The starting design was a helical minibinder of 63 residues, modelled against a YjbQ family protein from Spirochaetota. Every structure and binding effect described here was computed, and none was measured.

Target sequence: MTKISINTLKNENIIDITDKVNEEIAKNKMTEGEIFLYLPHTTCALVVTEKTDSAYKYDFLKASKEMVKNYAFKHVGGNGEAHFKAAVFGTSRNLIVSNGKLLLGEWQGIFLVEFDGPRNREIMIKFRA

Starting binder sequence: MTIEEYFKKYLGFEPSDEFYQKVEVNPEKFEEIAREYLRKKRGVTEKQIDEAVAYIKSYAGLN

Computed backbone of the complex, before any changes:
């Protein structure tokens, strides 16, 4: 099992980690198989979504804020919406490796979505040949 | 103060999305990437670069 370290620098951001995941696949020398990506965190998420339009990154984050705008979270830490969004979008993904790379559609990327930055974030990767 | 606010106030521009993408996924190369980015900006002095790098490190807890 290996990990990727990301230092997020904004309160919210959507960060393309596709190249970093492919780097770890190459280091592992996996050509075919599965990987499991896992965030041991409660305020960030993993999503596979559209990567070719930079405006969509703005839309994603804005839509996520709209999802919770009318609820006053009672969480004492003041970041209850971040915990909720992370849970909704999910903190793990099971992905396919083919020809030494993530098997992704033409318009897909794998992203870390930060909801409560700045933070140090770890992405755990387990390889299954 | 956010990094965007710092840059706007003291440098007169906001960091690009590309800057954030590069530094966030390469924490071990943060200083190298940040200095290279800032040196390409017209009118930014080495003193301003040193101060901006220090600010980001302090803001985000980077070493």
């Amino acid at each position: 099992m290996t990990k990727i370290s990301i230092n997020t620098l904004k309160n919210e951001n959507i960060i393309d980690i596709t190249d970093k995941v492919n780097e770890e696949i190459a280091k592992n020398k996996m050509t075919e198989g599965e990987i499991f990506l896992y965030l041991p965190h409660t305020t960030c998420a993993l999503v596979v979504t559209e990567k070719t339009d930079s405006a969509y990154k703005y839309d994603f984050l804005k839509a996520s804020k709209e999802m919770v705008k009318n609820y006053a979270f009672k969480h004492v830490g003041g970041n209850g919406e971040a915990h909720f969004k992370a849970a909704v979008f999910g903190t793990s993904r099971n992905l396919i490796v083919s020809n030494g790379k993530l098997l992704l559609g033409e318009w897909q990327g794998i992203f870390l979505v930060e909801f409560d930055g700045p933070r140090n974030r770890e992405i755990m990767i387990k390889f299954r040949a | 103060m956010t990094i965007e606010e710092y840059f706007k106030k003291y440098l007169g521009f906001e960091p690009s999305d590309e800057f954030y993408q590069k530094v966030e996924v390469n924490p071990e190369k943060f200083e190298e990437i940040a200095r290279e980015y800032l040196r390409k900006k017209r009118g930014v002095t080495e003193k301003q670069i040193d101060e901006a790098v220090a600010y980001i490190k302090s803001y985000a807890g980077l070493n």

The binder's second helix and the loop after it lay along the target's strand residues Ser5 to Thr8, also reaching Asn13, Ile15 and Asp16 in strands and Lys20 in a helix. Binder residues Ile3, Tyr20, Val23, Glu24 and Ile56 gathered around Leu9 in a target loop, while the binder's Glu4 and Asp17 formed salt bridges with the neighbouring Lys10. From the fourth helix, the binder's Tyr59 rested on the target's Pro118. Each variant was made from the best design so far, called the template, and compared with it.

The first variant was E4D+E24Q. Glu4, in the first helix, had paired with the target's Lys10. Glu24, in the second, had made a backbone-to-backbone hydrogen bond with target Asn7, bonded to Asn13 and the Leu9 backbone, and packed against Asn7, Thr8, Leu9 and Ile15. The variant ranked better and became the template. Gln24 kept all these contacts, whereas Asp4 only grazed Lys10 and the binder's Val23 left Leu9. A neutral amide may be easier to bury than a carboxylate, though neither mutation was tested alone.

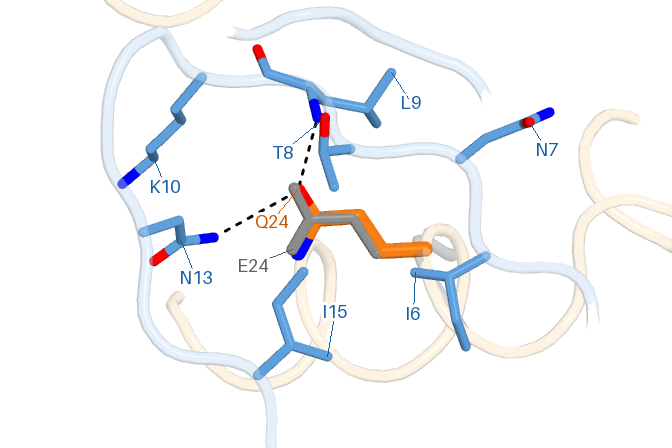
E24Q beside target Asn7, Leu9, Asn13 and Ile15, with the old side chain in gray, the new one in orange and target residues in blue. Each close-up shows one of several predicted models, with close polar atoms joined by dashes; the text follows the consensus of the predictions, so the two can differ.

Q24K+N26K put lysines in place of that glutamine and of loop residue Asn26, which had hydrogen-bonded to the target's Lys20. The modelled interaction got far weaker. No reliable pose emerged, so the explanation is tentative: binder Lys24 would bring charge into a closely packed site, and Lys26 could repel the target's lysine.

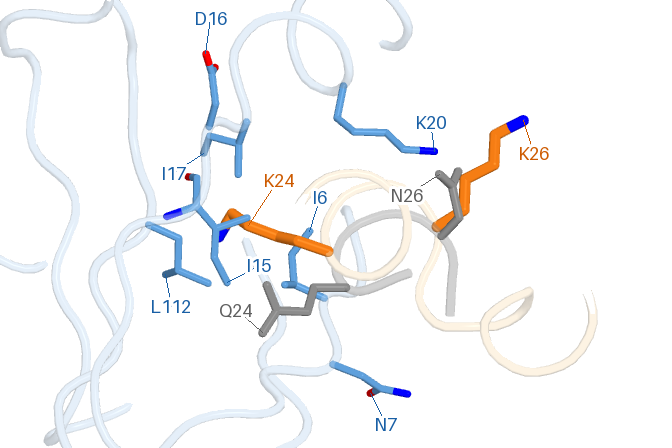
Q24K+N26K laid onto the template's pose, near target Asn7, Ile15 and Lys20.

In Q21D+N26T, Asn26 changed along with Gln21, a second-helix residue that had packed on the target's Asp16 and bonded to its backbone. This pair was predicted to diminish binding. Asp21 merely brushed target Lys57, and Thr26 had no lasting contact. Aspartate lacks glutamine's side-chain hydrogen-bond donor and could be repelled by Asp16, but losing the bond to Lys20 may have mattered too.

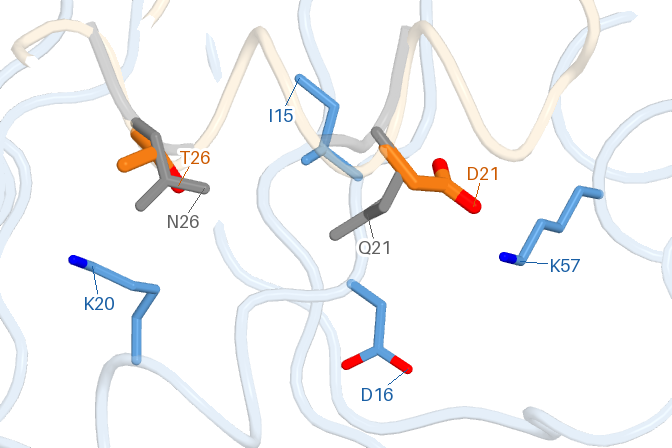
Q21D+N26T with target Asp16, Lys20 and Lys57.

D17F+Y59W introduced large aromatics at Asp17, which by then scarcely reached the target's Lys10, and at Tyr59, which lay on target Pro118. The variant underperformed badly in silico. Phe17 packed on the target's Lys57, and Trp59 touched its Leu9 as well as Pro118. These added contacts do not explain the decline.

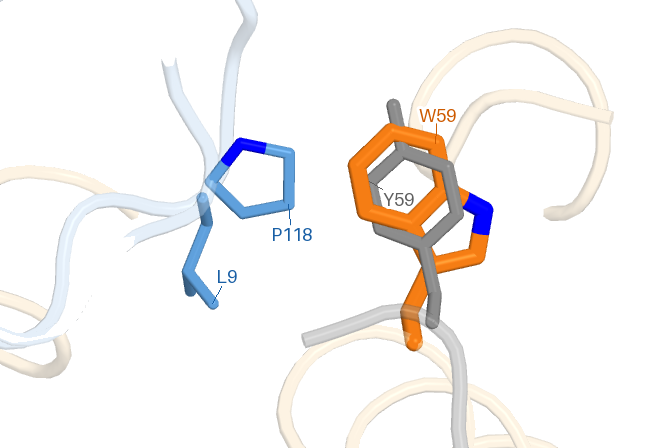
Y59W next to target Leu9 and Pro118.

Next came P27V+F30W. Pro27, in the loop, had packed on the target's Ser5 and Asn7, while Phe30, in the third helix, had no steady target contact. The mutations were predicted to boost binding, and this variant became the template. Val27 covered target Ile6 as well as Ser5 and Asn7, and Trp30 stayed off the target. Elsewhere in the binder, Val23 returned to Leu9 as Ile56 left it, and Ala60 met Pro118. This template also showed Asp4 in a salt bridge with Lys10. Valine's branched side chain may fit the strand better, although tryptophan could have helped from within the binder.

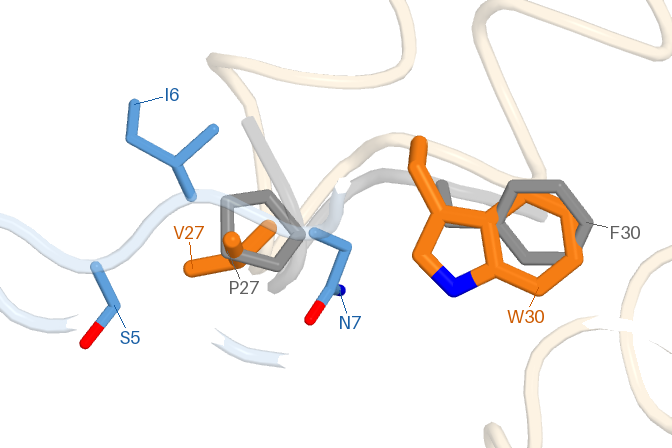
P27V+F30W with target Ser5, Ile6 and Asn7.

Q21E+V27S altered both the glutamine on the target's Asp16 and the new valine on its strand. It ranked far worse. Glu21 only skimmed target Lys57, Ser27 exchanged packing for a hydrogen bond to the Ser5 backbone, and the binder's Asp4 lost its salt bridge. Both acids tried at position 21 had left Asp16, consistent with charge repulsion, and serine probably covered too little of the strand.

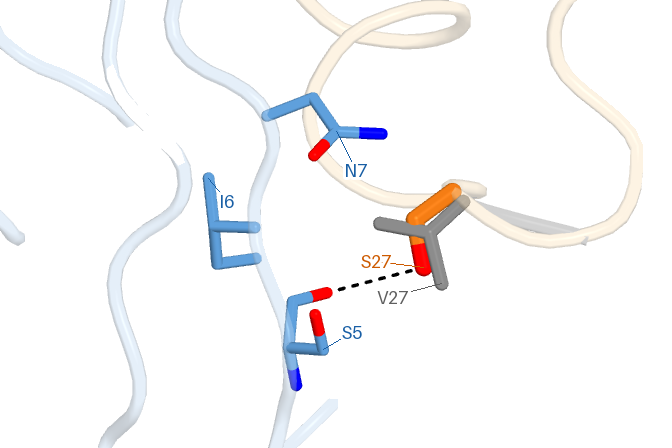
V27S alongside target Ser5, Ile6 and Asn7.

Q21W+Q24W replaced the glutamines that had engaged the target's Asp16 and the patch around its Asn7 and Leu9. Predicted binding was greatly diminished. The model could not place the binder with confidence, so any new contacts were unknown. Two bulky indole rings may simply not fit where slender amides did.

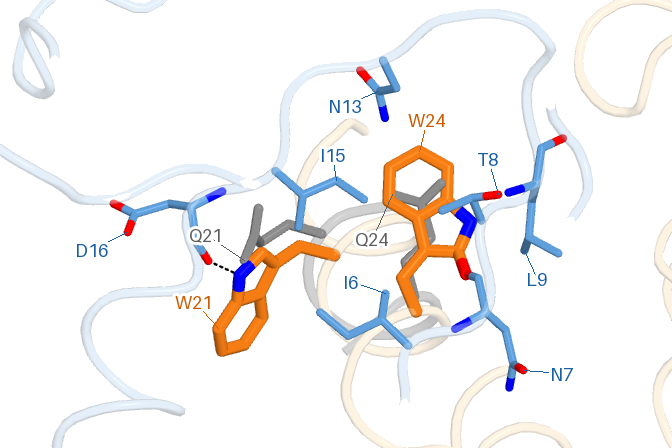
Q21W+Q24W with target Asn7, Leu9, Ile15 and Asp16.

D4K+D17N removed two acids: Asp4, the partner of target Lys10, and Asp17, which no longer had a steady target contact. The modelled interaction became much weaker. Lys4 made no lasting contact, and Asn17 just reached the target's Ser54. Turning a salt bridge into a pair of like charges is a plausible cause, though the second mutation may have contributed.

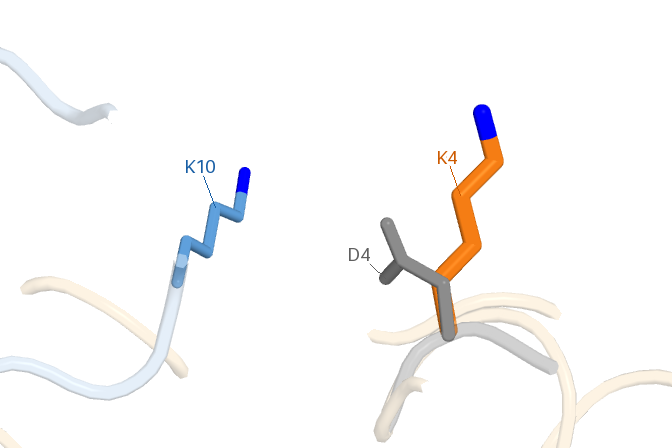
D4K and the target's Lys10.

In Y20F+L62F, the binder's Tyr20 had packed on target Leu9 and Lys10, and Leu62, near the binder's end, on target Asn7. The variant underperformed in silico. Phe20 kept the same partners and Phe62 added Leu9 to Asn7, but the binder's Ala60 came off Pro118. The larger ring at 62 may have nudged the fourth helix, and the contacts left the role of the missing tyrosine hydroxyl unclear.

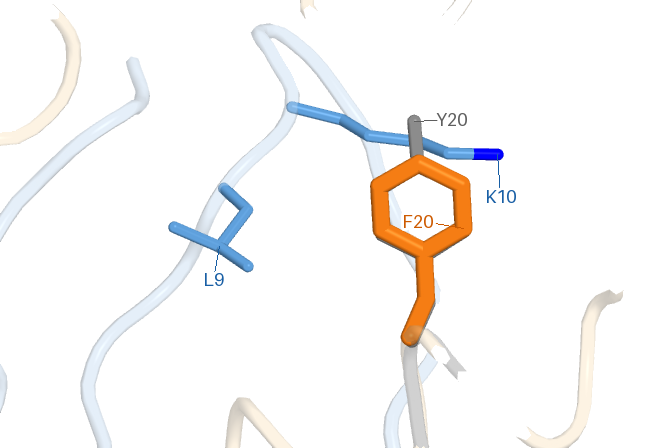
Y20F against target Leu9 and Lys10.

Q21N+A60G shortened the glutamine on the target's Asp16 and removed the methyl group on its Pro118. The ranking was essentially unchanged, and the template was kept. Asn21 preserved both the packing and the hydrogen bond to the Asp16 backbone, suggesting that a neutral amide mattered more than its length. Gly60 lightly touched Leu9 and Pro118, and the binder's Ile56 regained Leu9, perhaps compensating.

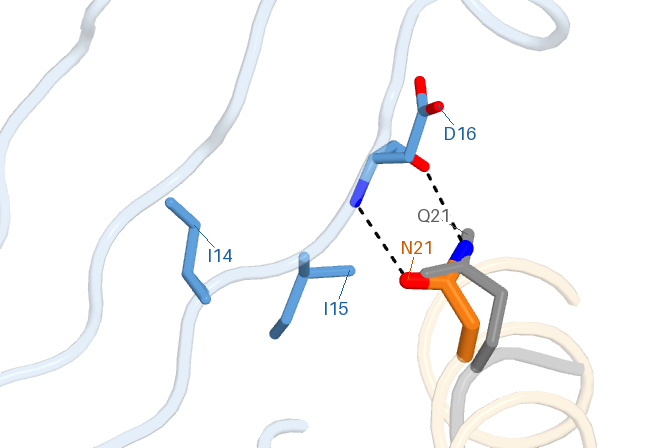
Q21N near target Ile15 and Asp16.

E28D+E31S changed a loop glutamate and a third-helix glutamate, neither in steady contact with the target. Predicted binding stayed about level, so the mutations were not carried forward. The replacements also remained clear of the target, which probably explains the tolerance.

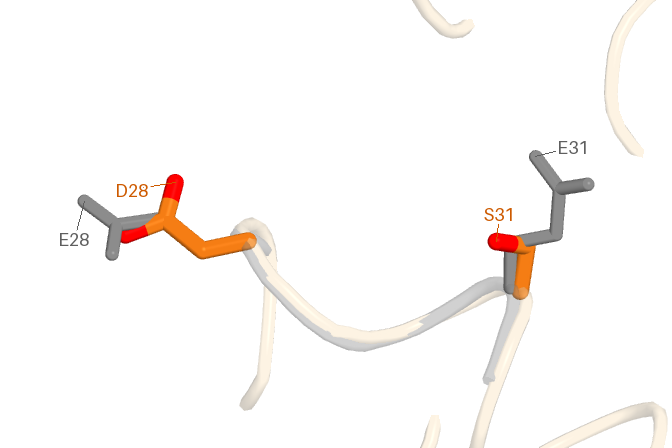
E28D+E31S, with no target residue near enough to draw.

Y59F+A60L changed the adjacent fourth-helix residues that lay on the target's Pro118. This variant ranked much worse than the template. Phe59 stayed on Pro118, but Leu60 packed on target Asn7 and Leu9, and the binder's Leu62 lost Asn7. Leucine may have crowded a space suited to a small residue, although the loss of the hydroxyl at 59 could share the blame.

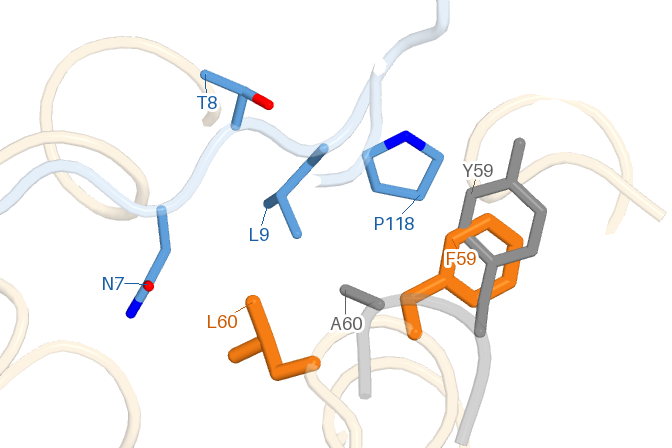
Y59F+A60L among target Asn7, Leu9 and Pro118.

V27N+W30F made the residue covering the target's Ser5 to Asn7 polar and restored phenylalanine at position 30, which had been off the interface. The pair was predicted to diminish binding sharply. Asn27 packed on Ile6 and Asn7 and bonded to Asn7 and to the backbones of Ser5 and Asn7, while Phe30 made no steady contact. The binder's Ile56 regained Leu9, but its Gln24 lost both backbone pairing and packing with Asn7, and its Asn26 lost the bond to Lys20. The new hydrogen bonds seem to have displaced more useful ones, though an effect of the reversion cannot be excluded.

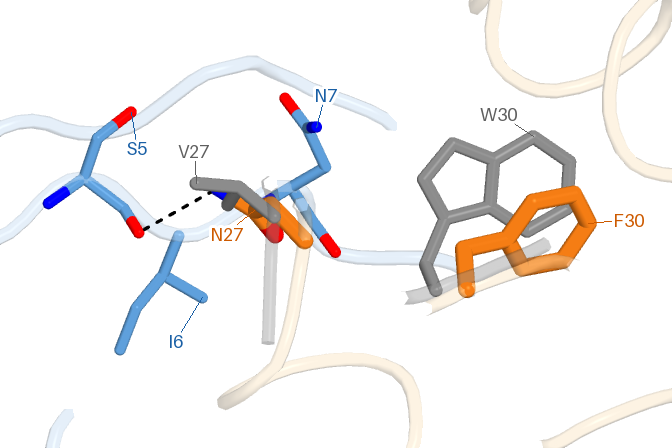
V27N+W30F with the target strand at Ser5, Ile6 and Asn7.

In I3L+V25F, Ile3 had touched the target's Leu9. Val25, at the end of the second helix, had packed on target Ile6 and Lys20 and bonded to that lysine through its own backbone. The result was a far weaker modelled interaction. Leu3 still met Leu9, and Phe25 spread onto target Ile15 and Ile17 but lost the backbone bond. The binder's Gln21 no longer packed on Asp16, and its Gln24 lost Thr8 and the bond to Leu9. The ring probably wedged these neighbours out of position.

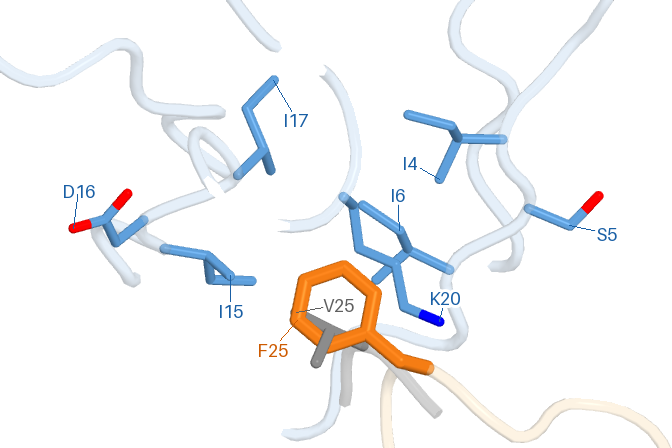
V25F amid target Ile6, Ile15, Ile17 and Lys20.

D17N+Y59V neutralised Asp17, which had no steady partner, and shrank the tyrosine on the target's Pro118. It ranked worse. Asn17 remained off the target, Val59 hardly reached Pro118, and the binder's Ala60 lost that proline too. Aromatic rings stack well on proline, so losing this packing is the likelier cause.

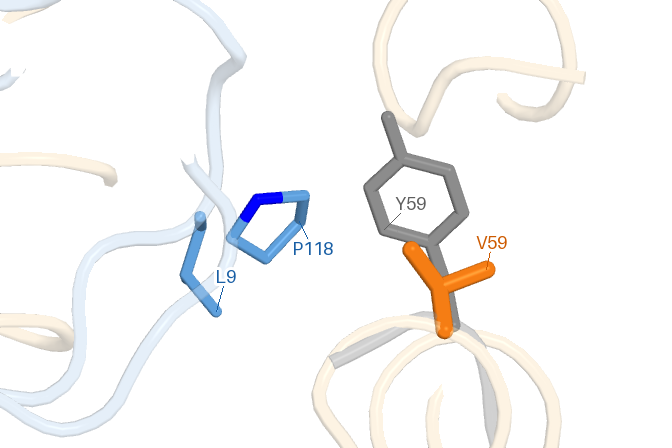
Y59V facing target Leu9 and Pro118.

Q24Y+V25N changed the glutamine paired with the target's Asn7 and the valine on its Ile6 and Lys20. In silico, the variant underperformed by a wide margin. Tyr24 kept hydrogen bonds to Leu9 and Asn13 and reached Ile6 and Lys20, but lost Asn7, while Asn25 only grazed Asp16 and Lys20. The binder's Asp17 gained a salt bridge with target Lys57, yet its Ile3, Asn26 and Val27 lost Leu9, Lys20 and Ser5, respectively. Together these changes suggest that the binder had shifted out of register with the strand.

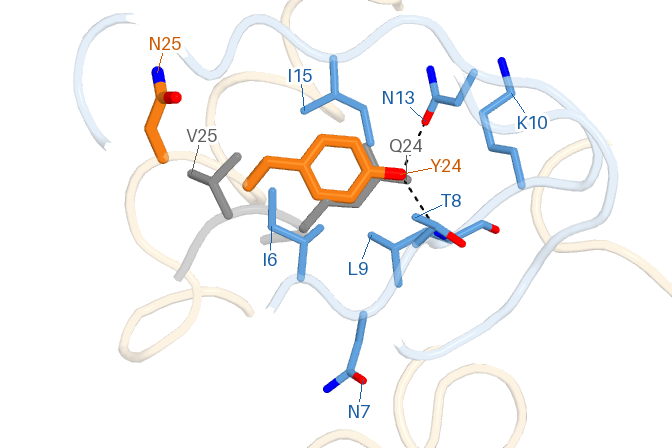
Q24Y+V25N with target Ile6, Asn7, Leu9, Asn13 and Ile15.

V23I+A60S enlarged the second-helix valine on the target's Leu9 and added a hydroxyl to the alanine on its Pro118. The modelled interaction got weaker. Ile23 still packed on Leu9, Ser60 made only glancing contact with Leu9 and Pro118, and the binder's Asp4 lost its salt bridge. Since glycine had been tolerated at 60, reduced packing there seems an insufficient reason. A hydroxyl in nonpolar surroundings or extra bulk at 23 might be responsible.

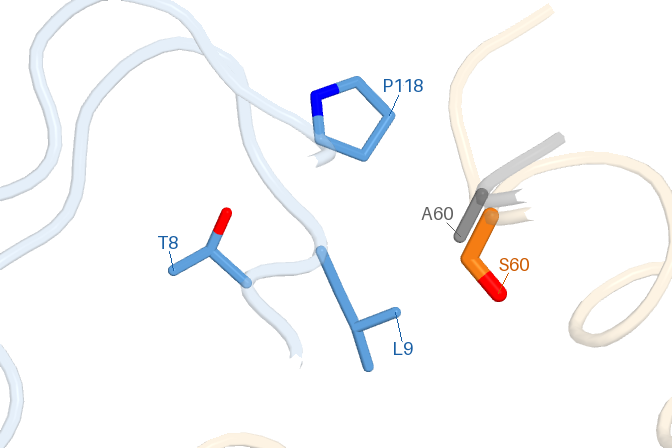
A60S near target Thr8, Leu9 and Pro118.

V27K+Y59W replaced the valine on the target's Ser5 to Asn7 and the tyrosine on its Pro118. The ranking was far worse. Lys27 retained only Asn7, and Trp59 again touched Leu9 and Pro118. A flexible, charged side chain probably covered the strand poorly, but tryptophan at 59 had already featured in a large decline, so either mutation could be the cause.

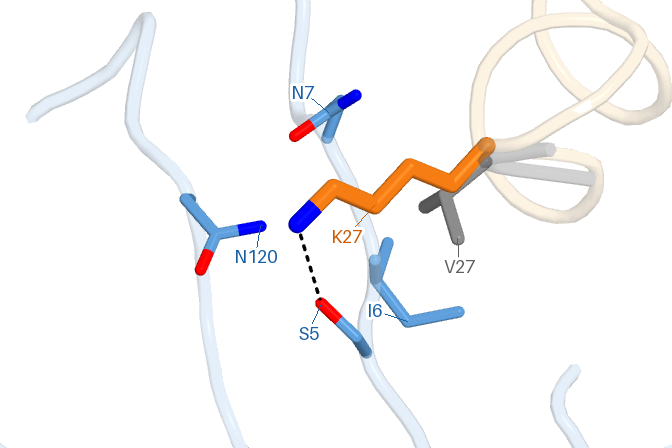
V27K beside target Ser5, Ile6 and Asn7.

I3V+D4Y changed the first-helix residues that had held the target's Leu9 and Lys10. It was predicted to diminish binding. Neither replacement kept a steady contact, presumably because valine was too short to reach Leu9 and tyrosine offered Lys10 no opposite charge.

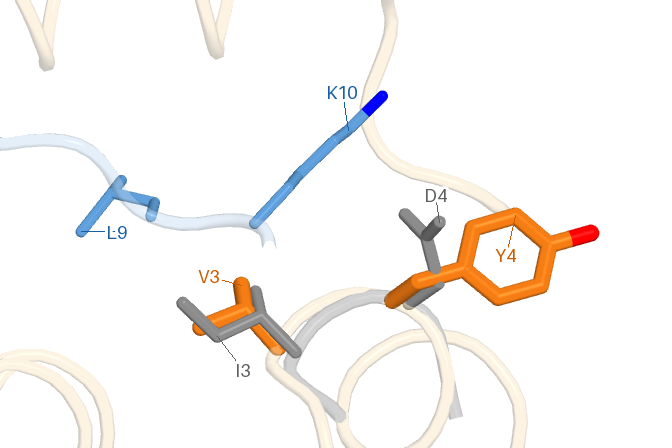
I3V+D4Y with target Leu9 and Lys10.

The best design overall carried E4D+E24Q+P27V+F30W. It ranked far better than the start, and its interface was predicted with confidence.

Final binder sequence: MTIDEYFKKYLGFEPSDEFYQKVQVNVEKWEEIAREYLRKKRGVTEKQIDEAVAYIKSYAGLN

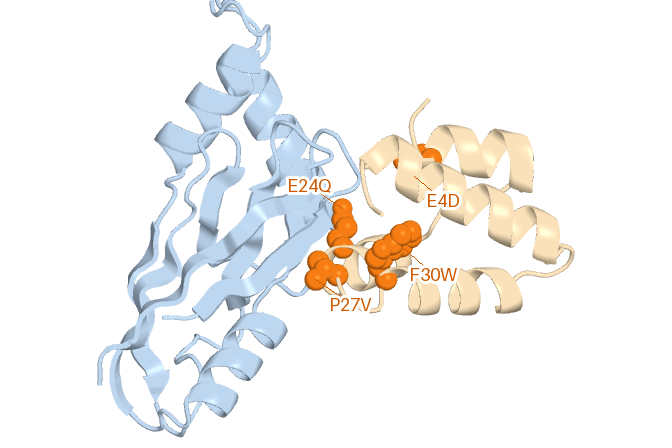
The final complex, with the target in pale blue, the binder in pale orange and the side chains that differ from the start as orange spheres.

Because mutations always came in pairs, the preferences at single positions are inferences. The predictions favor a binder that stays in register with the target's strand from Ser5 to Thr8. Glutamine at binder position 24 sits at the centre, pairing its backbone with Asn7 and bonding to Leu9 and Asn13. Compact nonpolar valines at 25 and 27 cover Ile6 and its neighbours, Asn26 bonds to target Lys20, and a neutral amide at 21 meets the Asp16 backbone.

Around this centre, the predictions favor enclosing target Leu9 with the binder's Ile3, Tyr20 and Val23, offering Lys10 an acid at position 4, and keeping Leu62 on Asn7. Target Pro118 is best met by tyrosine at 59 and a small residue such as alanine at 60. Binder positions 28 and 31 appear tolerant. The models discourage acids at 21, lysine at 4, 24 or 26, polar residues at 25 or 27, and bulky replacements at 21, 24, 25, 59 or 60, where any added contacts failed to yield a better-ranked design.